Reading a Designed Minibinder Against Helicobacter suis Beta-Lactamase, One Mutation at a Time

The target is beta-lactamase from Helicobacter suis, and the sequence used here may be one domain of it.

Target sequence: MQYYKKAGDLGNAEGYYNVAEYLGDYRGDQYECRIKQDVQKAMQYLYKAAGMGLAKAYEYLGTMYRFESPLKKQDYKKAFEYYKKAADMGDTEATTQLAIMYKDGLGVQKDPQKSKEYYEEAGTE

Starting binder sequence: VPPPGTPAGRREAAKLARLVELYKTLLLLAFEYFAARDAGDKRRAKRVHRRIFAVQRQIERVEAL

This is the structural model for those sequences.
């Protein structure tokens, strides 16, 4: 990781990119290890921002648990919990996601009436 | 942490909001990178990797403010 910074110090973002791409092709596990570290740092930052009362951070945490990826197992129950916190704080995107989750039964029992109510709440923005 | 009603407090809140957006973008790109790699899509993985690097630089700039 030290020499990525030194290459960037030689003048441009392409320097950082070219060194990282070269090392990634040759030693791909080192580059991917850095991405995994950055993911953990990003998650910690989102948790910190949410604890400081930023509704959008809760919405993003919900989104992170909604996706399936090699890095993070999908967890619709956690996604719902975080979206609910963001929606309670007035986040419209989270309110829309709750409506979708009730419509499709994602992390909660399917409930078309609740889905309709959440869609209507999001539309009043 | 400056009080939220002051000019300094508003700057800190804006910095927090900007970093939250950048870290969310980084997370989504990381998920896409590994999905592309697992699919054997080297061109997409390379393109996403380039974007990850750019976002990392943006985070560094905002954190330095």
């Amino acid at each position: 990781m030290q020499y990525y910074k030194k290459a960037g110090d030689l003048g441009n973002a392409e320097g950082y990119y070219n060194v990282a791409e070269y090392l990634g092709d040759y030693r791909g596990d080192q580059y991917e290890c850095r991405i995994k570290q950055d993911v953990q740092k990003a998650m910690q930052y989102l948790y910190k921002a949410a604890g400081m009362g930023l509704a959008k951070a809760y919405e993003y945490l919900g989104t992170m648990y909604r996706f399936e990826s090699p890095l993070k197992k999908q967890d619709y129950k956690k996604a719902f919990e975080y979206y609910k916190k963001a929606a309670d704080m007035g986040d419209t995107e989270a309110t829309t996601q709750l409506a979708i989750m009730y419509k499709d039964g994602l992390g909660v029992q399917k409930d078309p009436q609740k889905s309709k109510e959440y869609y209507e709440e999001a539309g009043t923005e | 942490v400056p009080p939220p009603g002051t000019p300094a407090g508003r700057r800190e809140a804006a910095k927090l909001a900007r970093l939250v957006e950048l870290y969310k973008t980084l997370l989504l790109l990381a998920f896409e990178y590994f999905a592309a790699r697992d699919a054997g899509d080297k061109r997409r993985a390379k393109r996403v990797h380039r974007r990850i690097f750019a976002v990392q630089r943006q985070i560094e700039r905002v954190e330095a403010l």

Every structure and every verdict on binding below comes from computation, not from a laboratory measurement.

The first trial makes three mutations in the starting design, L26F + F34A + H49Y. Leu26 and Phe34 sit on the binder's first helix, and His49 sits on its second. Leu26 only grazes the target's Asp38. Phe34 is much busier, lying against the target's Glu32, Ile35, Lys36, Pro70 and Leu71, while His49 contacts and hydrogen-bonds to the target's Tyr31. Predicted binding is improved, so the triple mutant becomes the parent sequence. Phe26 now reaches the target's Asp38, Val39 and Ala42, Ala34 keeps only Pro70 and Leu71, and Tyr49 touches Tyr17 and Tyr31. A likely contributor is the larger aromatic surface at position 26, which covers more of the target than leucine did, but the three mutations came together and none can be credited alone.

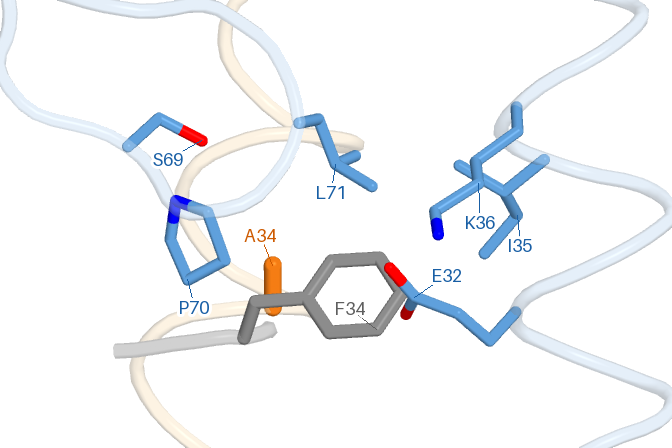
Close-up of F34A, with the old side chain in gray, the new one in orange and the target's Glu32, Ile35, Lys36, Ser69, Pro70 and Leu71 in blue. Each close-up shows one of several predicted models, with close polar atoms joined by dashes; some don't hold up in repeat predictions, and the text doesn't count them.

The second trial changes one residue of the new parent sequence, Y33P. Tyr33, on the first helix, rests against the target's Tyr31 and Ile35. The mutation is expected to hurt binding badly, and the parent sequence stays as it was. The model can no longer place the binder on the target with any confidence, so there are no new contacts to read. The probable reason is that proline disrupts helices, and this one falls in the middle of the helix that carries most of the interface.

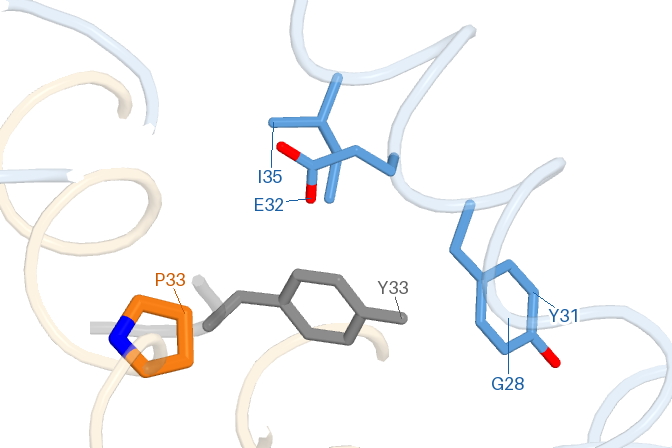
Close-up of Y33P, laid onto the earlier design's pose, with the target's Gly28, Tyr31, Glu32 and Ile35.

The third trial combines E21R + F26I + L28I, all on the first helix. In the parent sequence, Glu21 hydrogen-bonds to the target's Tyr60, Phe26 covers Asp38, Val39 and Ala42, and Leu28 lies against Met64 and Phe67. The combination is strongly disfavored by the calculation and is set aside. Arg21 just brushes Tyr60, Ile26 keeps Asp38 but loses Val39 and Ala42, and Ile28 has no lasting contact with the target. The whole binder also shifts, and its Phe31 lets go of the target's Leu71 and Lys72. Lost nonpolar contact at positions 26 and 28 probably matters, though the trial cannot divide the blame among the three.

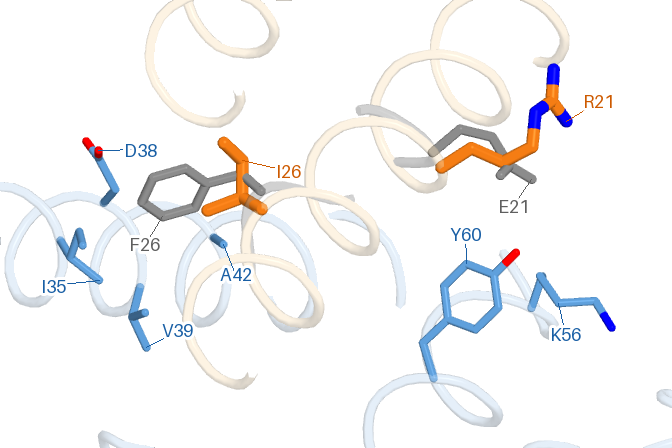
Close-up of F26I and E21R, with the target's Ile35, Asp38, Val39, Ala42, Lys56 and Tyr60.

The fourth trial is a single mutation, V20T. Val20, on the first helix, touches the target's Tyr45, Leu54, Ala57 and Tyr60. By the model, the threonine version is more likely to bind, and it becomes the parent sequence. Thr20 keeps Leu54, Ala57 and Tyr60, gives up Tyr45 and picks up Ala49. Threonine is close to valine in size but carries a hydroxyl group, so it can plausibly fill the same space while suiting a surface that is not purely greasy. The contacts alone do not show why it should be better.

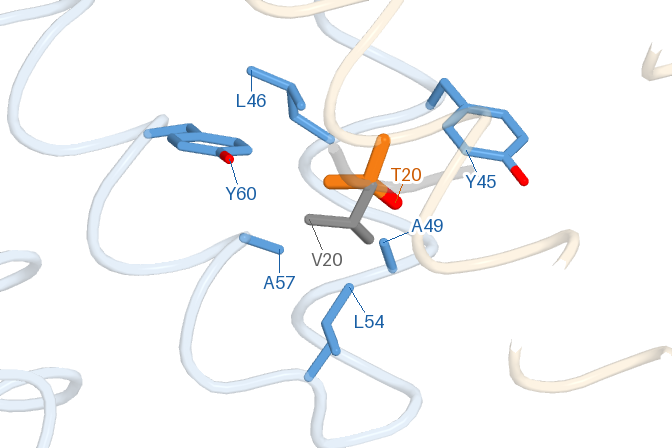
Close-up of V20T, with the target's Tyr45, Leu46, Ala49, Leu54, Ala57 and Tyr60.

The fifth trial pairs E21F + E60K. Glu21 is by now only grazing the target's Tyr60, and Glu60, on the second helix, has no lasting contact with the target at all. Predicted binding is improved again, and the double mutant is carried forward as the parent sequence. Yet the contacts hardly change: Phe21 also just grazes Tyr60, and Lys60 still touches nothing on the target. The interface therefore does not explain the gain, and the two mutations cannot be separated.

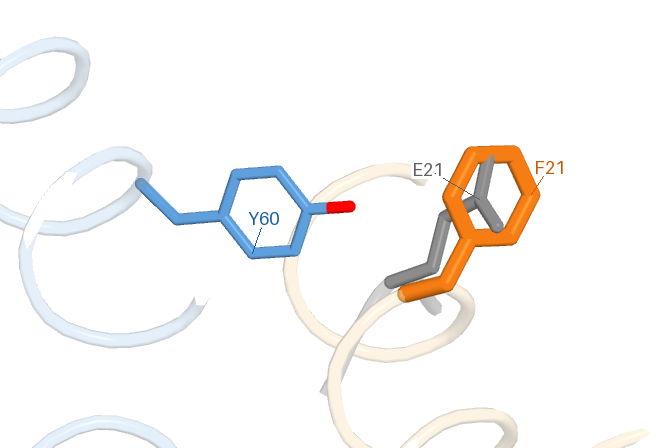
Close-up of E21F, with the target's Tyr60.

The sixth trial puts asparagine at two first-helix positions, F21N + F26N. Phe21 lies at the edge of the target's Tyr60, and Phe26 covers Asp38, Val39 and Ala42. The pair is far less likely to bind, by the model, and the parent sequence is kept. No trustworthy placement of the binder comes out of the calculation. Asparagine is small and polar, so it is a poor substitute for an aromatic ring against Val39 and Ala42, which may account for much of the loss.

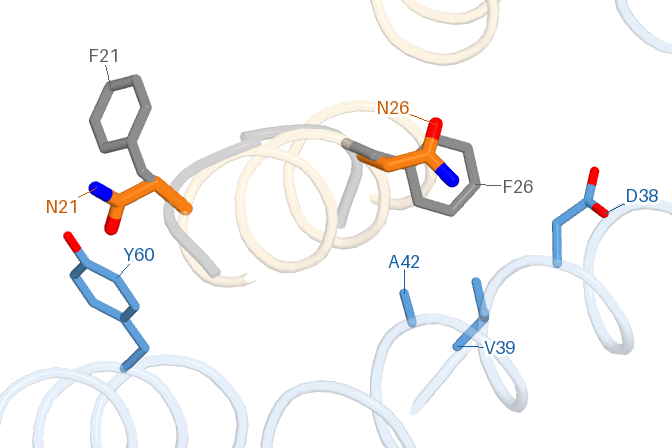
Close-up of F26N and F21N, laid onto the earlier design's pose, with the target's Asp38, Val39, Ala42 and Tyr60.

The seventh trial is F21T + F31W. Phe21 again makes only slight contact with Tyr60. Phe31, further along the same helix, sits among the target's Met64, Ser69, Leu71 and Lys72. The calculation disfavors this pair heavily, and it is dropped. On paper, Trp31 looks good: it keeps all four neighbors, adds Phe67 and gains a hydrogen bond to Ser69. Elsewhere, though, the binder's Thr20 loses Ala49 and its Leu28 loses Phe67. Perhaps the bulkier tryptophan disturbs its surroundings, but the loss of Phe21 could be just as important. More contacts at one position do not guarantee a better prediction.

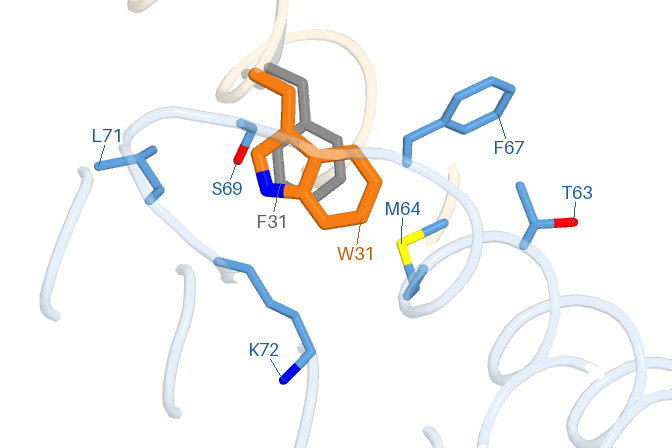
Close-up of F31W, with the target's Thr63, Met64, Phe67, Ser69, Leu71 and Lys72.

The eighth trial is T20V + F21E + Y49F, which restores the starting residues at positions 20 and 21 and trims the hydroxyl from Tyr49. In the parent sequence, Thr20 touches the target's Ala49, Leu54, Ala57 and Tyr60, Phe21 skims Tyr60, and Tyr49 lies against Asn18. Predicted binding is reduced, and the parent sequence remains in place. Val20 trades Ala49 for Tyr45, Glu21 regains a hydrogen bond to Tyr60, and Phe49 moves to Tyr17, Ala20 and Tyr31. The recovered hydrogen bond evidently does not make up for whatever is lost, and the contacts do not say which mutation costs most.

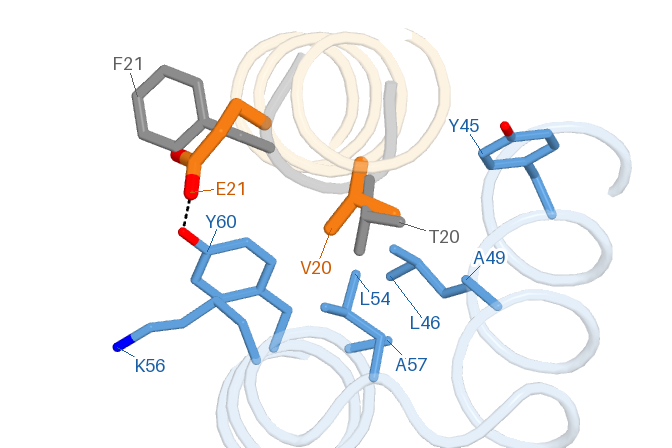
Close-up of T20V and F21E, with the target's Tyr45, Leu46, Ala49, Leu54, Lys56, Ala57 and Tyr60.

The ninth trial looks at position 49 alone, with Y49K. Tyr49, on the second helix, contacts the target's Asn18. Predicted binding is essentially unchanged, so the mutation is not adopted. Lys49 leaves Asn18 and lies against Tyr26 and Tyr31 instead. Lysine's long, flexible chain can probably find other partners here, which would fit a position that is not demanding.

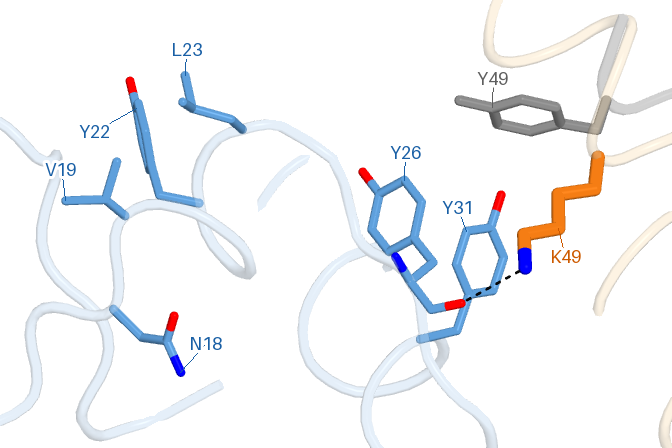
Close-up of Y49K, with the target's Asn18, Val19, Tyr22, Leu23, Tyr26 and Tyr31.

The tenth trial enlarges two alanines of the first helix, A30R + A34L. Ala30 lies close to the target's Ile35, Val39 and Leu71 without pressing on them, and Ala34 touches Pro70 and Leu71. The change is expected to hurt binding severely, and the parent sequence stands. The model finds no pose it can trust. A long, charged arginine facing three nonpolar target residues is a likely source of trouble, although the leucine at 34 came with it and may share the blame.

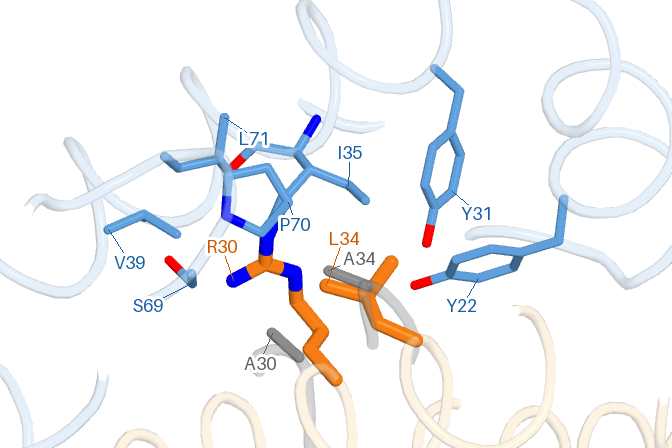
Close-up of A30R and A34L, with the target's Tyr22, Tyr31, Ile35, Val39, Ser69, Pro70 and Leu71.

The eleventh trial is L28W + F31L, which moves the aromatic bulk from one first-helix position to another. Leu28 touches the target's Met64 and Phe67, and Phe31 touches Met64, Ser69, Leu71 and Lys72. By the model, this variant is much less likely to bind, and it goes no further. Trp28 retains only Phe67, and Leu31 retains only Met64 and Ser69. The smaller leucine probably cannot span the patch that phenylalanine covers, while the larger tryptophan gains nothing in return.

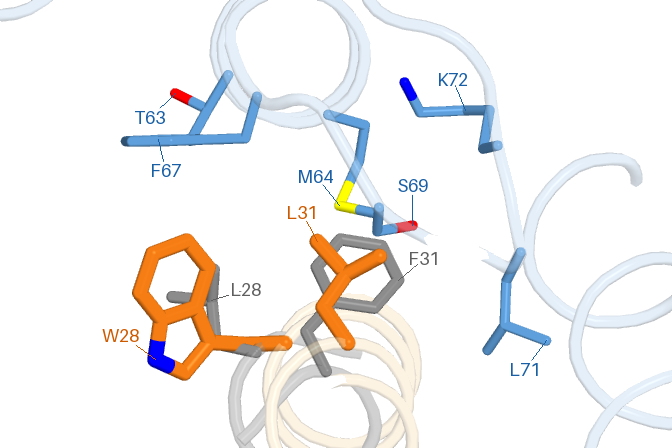
Close-up of F31L and L28W, with the target's Thr63, Met64, Phe67, Ser69, Leu71 and Lys72.

The twelfth trial is A30V + F31G + Y33Q. Ala30 is near Ile35, Val39 and Leu71 of the target, Phe31 holds Met64, Ser69, Leu71 and Lys72, and Tyr33 rests on Tyr31 and Ile35. Predicted binding is reduced, and the parent sequence is retained. Val30 now makes firm contact with its three neighbors, and Gln33 hydrogen-bonds to Tyr31 but loses Ile35. Gly31, with no side chain to offer, merely skims Leu71. That gap is the most obvious weakness, though all three mutations contribute to the result.

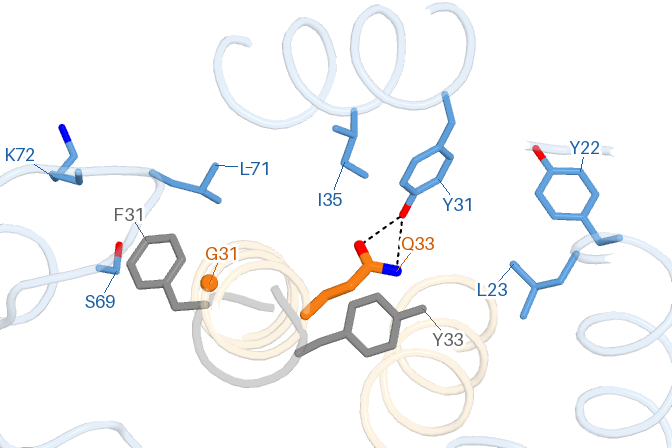
Close-up of Y33Q and F31G, with the target's Tyr22, Leu23, Tyr31, Ile35, Ser69, Leu71 and Lys72.

The thirteenth trial is Y23L + K24L + K46E. On the first helix, Tyr23 lies against the target's Ala42 and Tyr45, and Lys24 lies along Tyr60. On the second helix, Lys46 comes near the target's Asp25. The combination is strongly disfavored by the calculation, and the parent sequence is unchanged. No reliable pose is produced. One plausible factor is charge: Glu46 would put a negative group near the negative Asp25, where a positive lysine had been. The two leucines may matter as much or more.

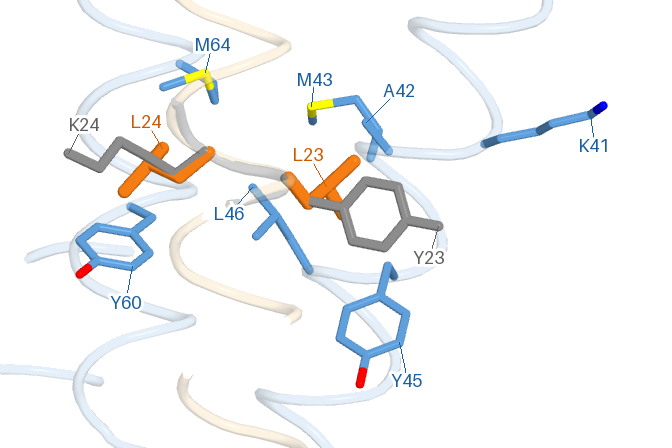
Close-up of K24L and Y23L, laid onto the earlier design's pose, with the target's Lys41, Ala42, Met43, Tyr45, Leu46, Tyr60 and Met64.

The fourteenth trial is T20I + A34F. Thr20 touches the target's Ala49, Leu54, Ala57 and Tyr60, and Ala34 touches Pro70 and Leu71. The pair is less likely to bind, by the model, and is not carried forward. Ile20 drops Ala49 and Leu54 and takes up Tyr45, Leu46 and Lys56. Phe34 recovers the wide contact seen in the starting design, with Glu32, Ile35, Lys36, Pro70 and Leu71. The binder shifts as well, and its Tyr33 swaps Tyr31 for Glu32. The bulkier isoleucine may force part of this rearrangement, but the pair alone cannot settle it.

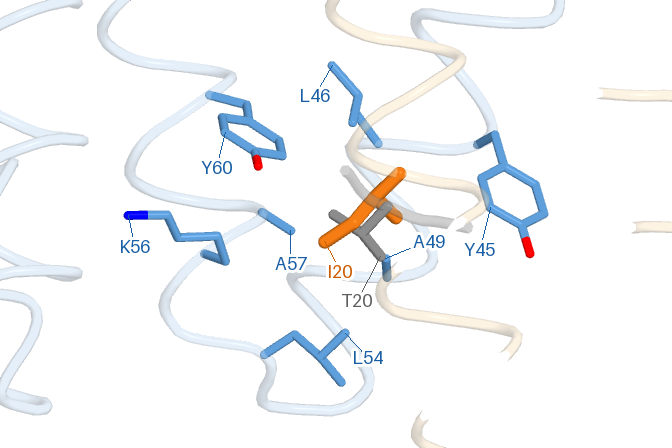
Close-up of T20I, with the target's Tyr45, Leu46, Ala49, Leu54, Lys56, Ala57 and Tyr60.

The fifteenth trial is A17D. Ala17, near the start of the interface on the first helix, barely meets the target's Leu54. The calculation sees no real difference, and the parent sequence is kept. Asp17 still only skims Leu54 and comes near Lys56. Opposite charges could attract here, but contact this light probably counts for little.

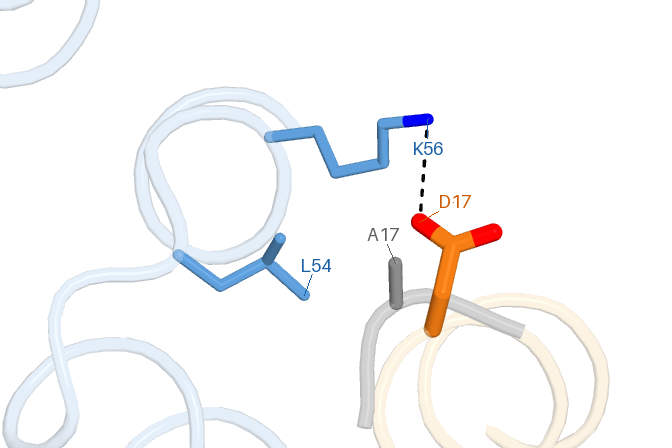
Close-up of A17D, with the target's Leu54 and Lys56.

The sixteenth trial tests T20I by itself. Thr20 has the same partners as before: Ala49, Leu54, Ala57 and Tyr60. Predicted binding is sharply reduced, and the parent sequence holds. Ile20 makes the same exchange as in the fourteenth trial, losing Ala49 and Leu54 for Tyr45, Leu46 and Lys56. Isoleucine is larger than threonine and lacks its hydroxyl, so it probably fits this spot less well. The single mutation fares worse than the pair did, which hints that Phe34 may have softened the damage there.

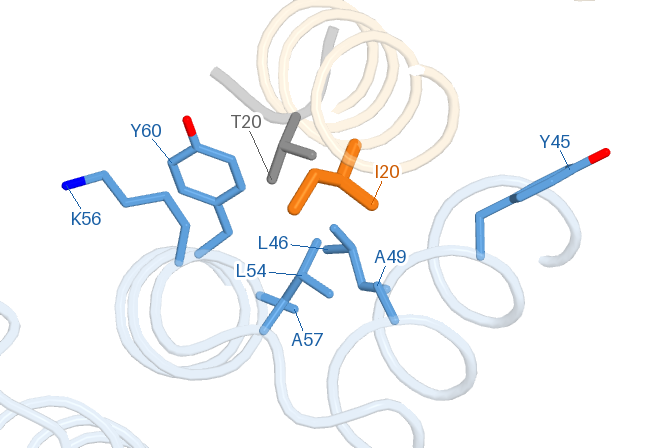
Close-up of T20I, with the target's Tyr45, Leu46, Ala49, Leu54, Lys56, Ala57 and Tyr60.

The best design overall is therefore the parent sequence set in the fifth trial. It carries L26F + F34A + H49Y + V20T + E21F + E60K relative to the start, and its predicted binding is far better than the starting design's.

Final binder sequence: VPPPGTPAGRREAAKLARLTFLYKTFLLLAFEYAAARDAGDKRRAKRVYRRIFAVQRQIKRVEAL

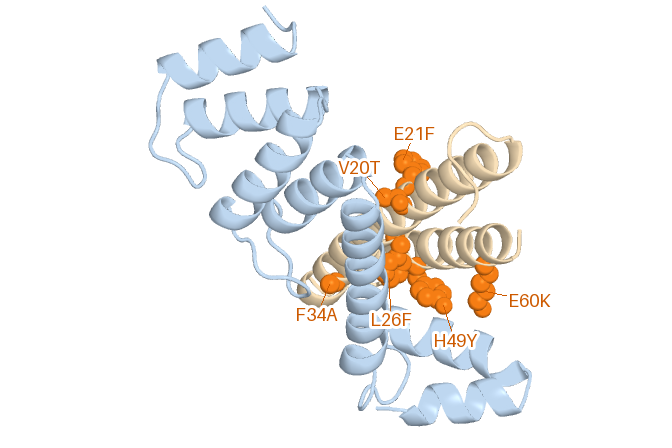
The whole final complex, with the target in pale blue, the binder in pale orange and the side chains that differ from the start shown as orange spheres.

What this target wants, as far as the predictions go, is an intact first helix presenting a mostly nonpolar face. Position 20 gives the clearest lesson: threonine is favored over valine and strongly over isoleucine, so a small side chain with a hydroxyl is the choice there. At position 33, proline is to be avoided, and tyrosine remains the safest option, since glutamine appeared only in a losing combination.

Other positions carry more doubt because their mutations came in groups. The predictions favor phenylalanine at 26, against the target's Asp38, Val39 and Ala42; isoleucine and asparagine there both belonged to much weaker variants. They favor phenylalanine at 31, over Met64, Ser69, Leu71 and Lys72, since tryptophan, leucine and glycine all came with losses. Leucine at 28 suits Met64 and Phe67 better than isoleucine or tryptophan appeared to. Tyr23, Lys24 and Lys46 are best left alone until they are tested singly, and a large charged residue at 30 looks risky.

Position 34 is unsettled: alanine arrived with an improvement, but phenylalanine has not been shown to be harmful. Phenylalanine at 21 is favored, though its light contact with Tyr60 does not explain why. Positions 17 and 49 are forgiving, accepting aspartate and lysine respectively with no predicted change, which makes them reasonable places to adjust other properties of the binder. The broader caution is that an added hydrogen bond or a longer list of contacts did not reliably bring a better prediction; how well a side chain fits its surroundings seems to matter more.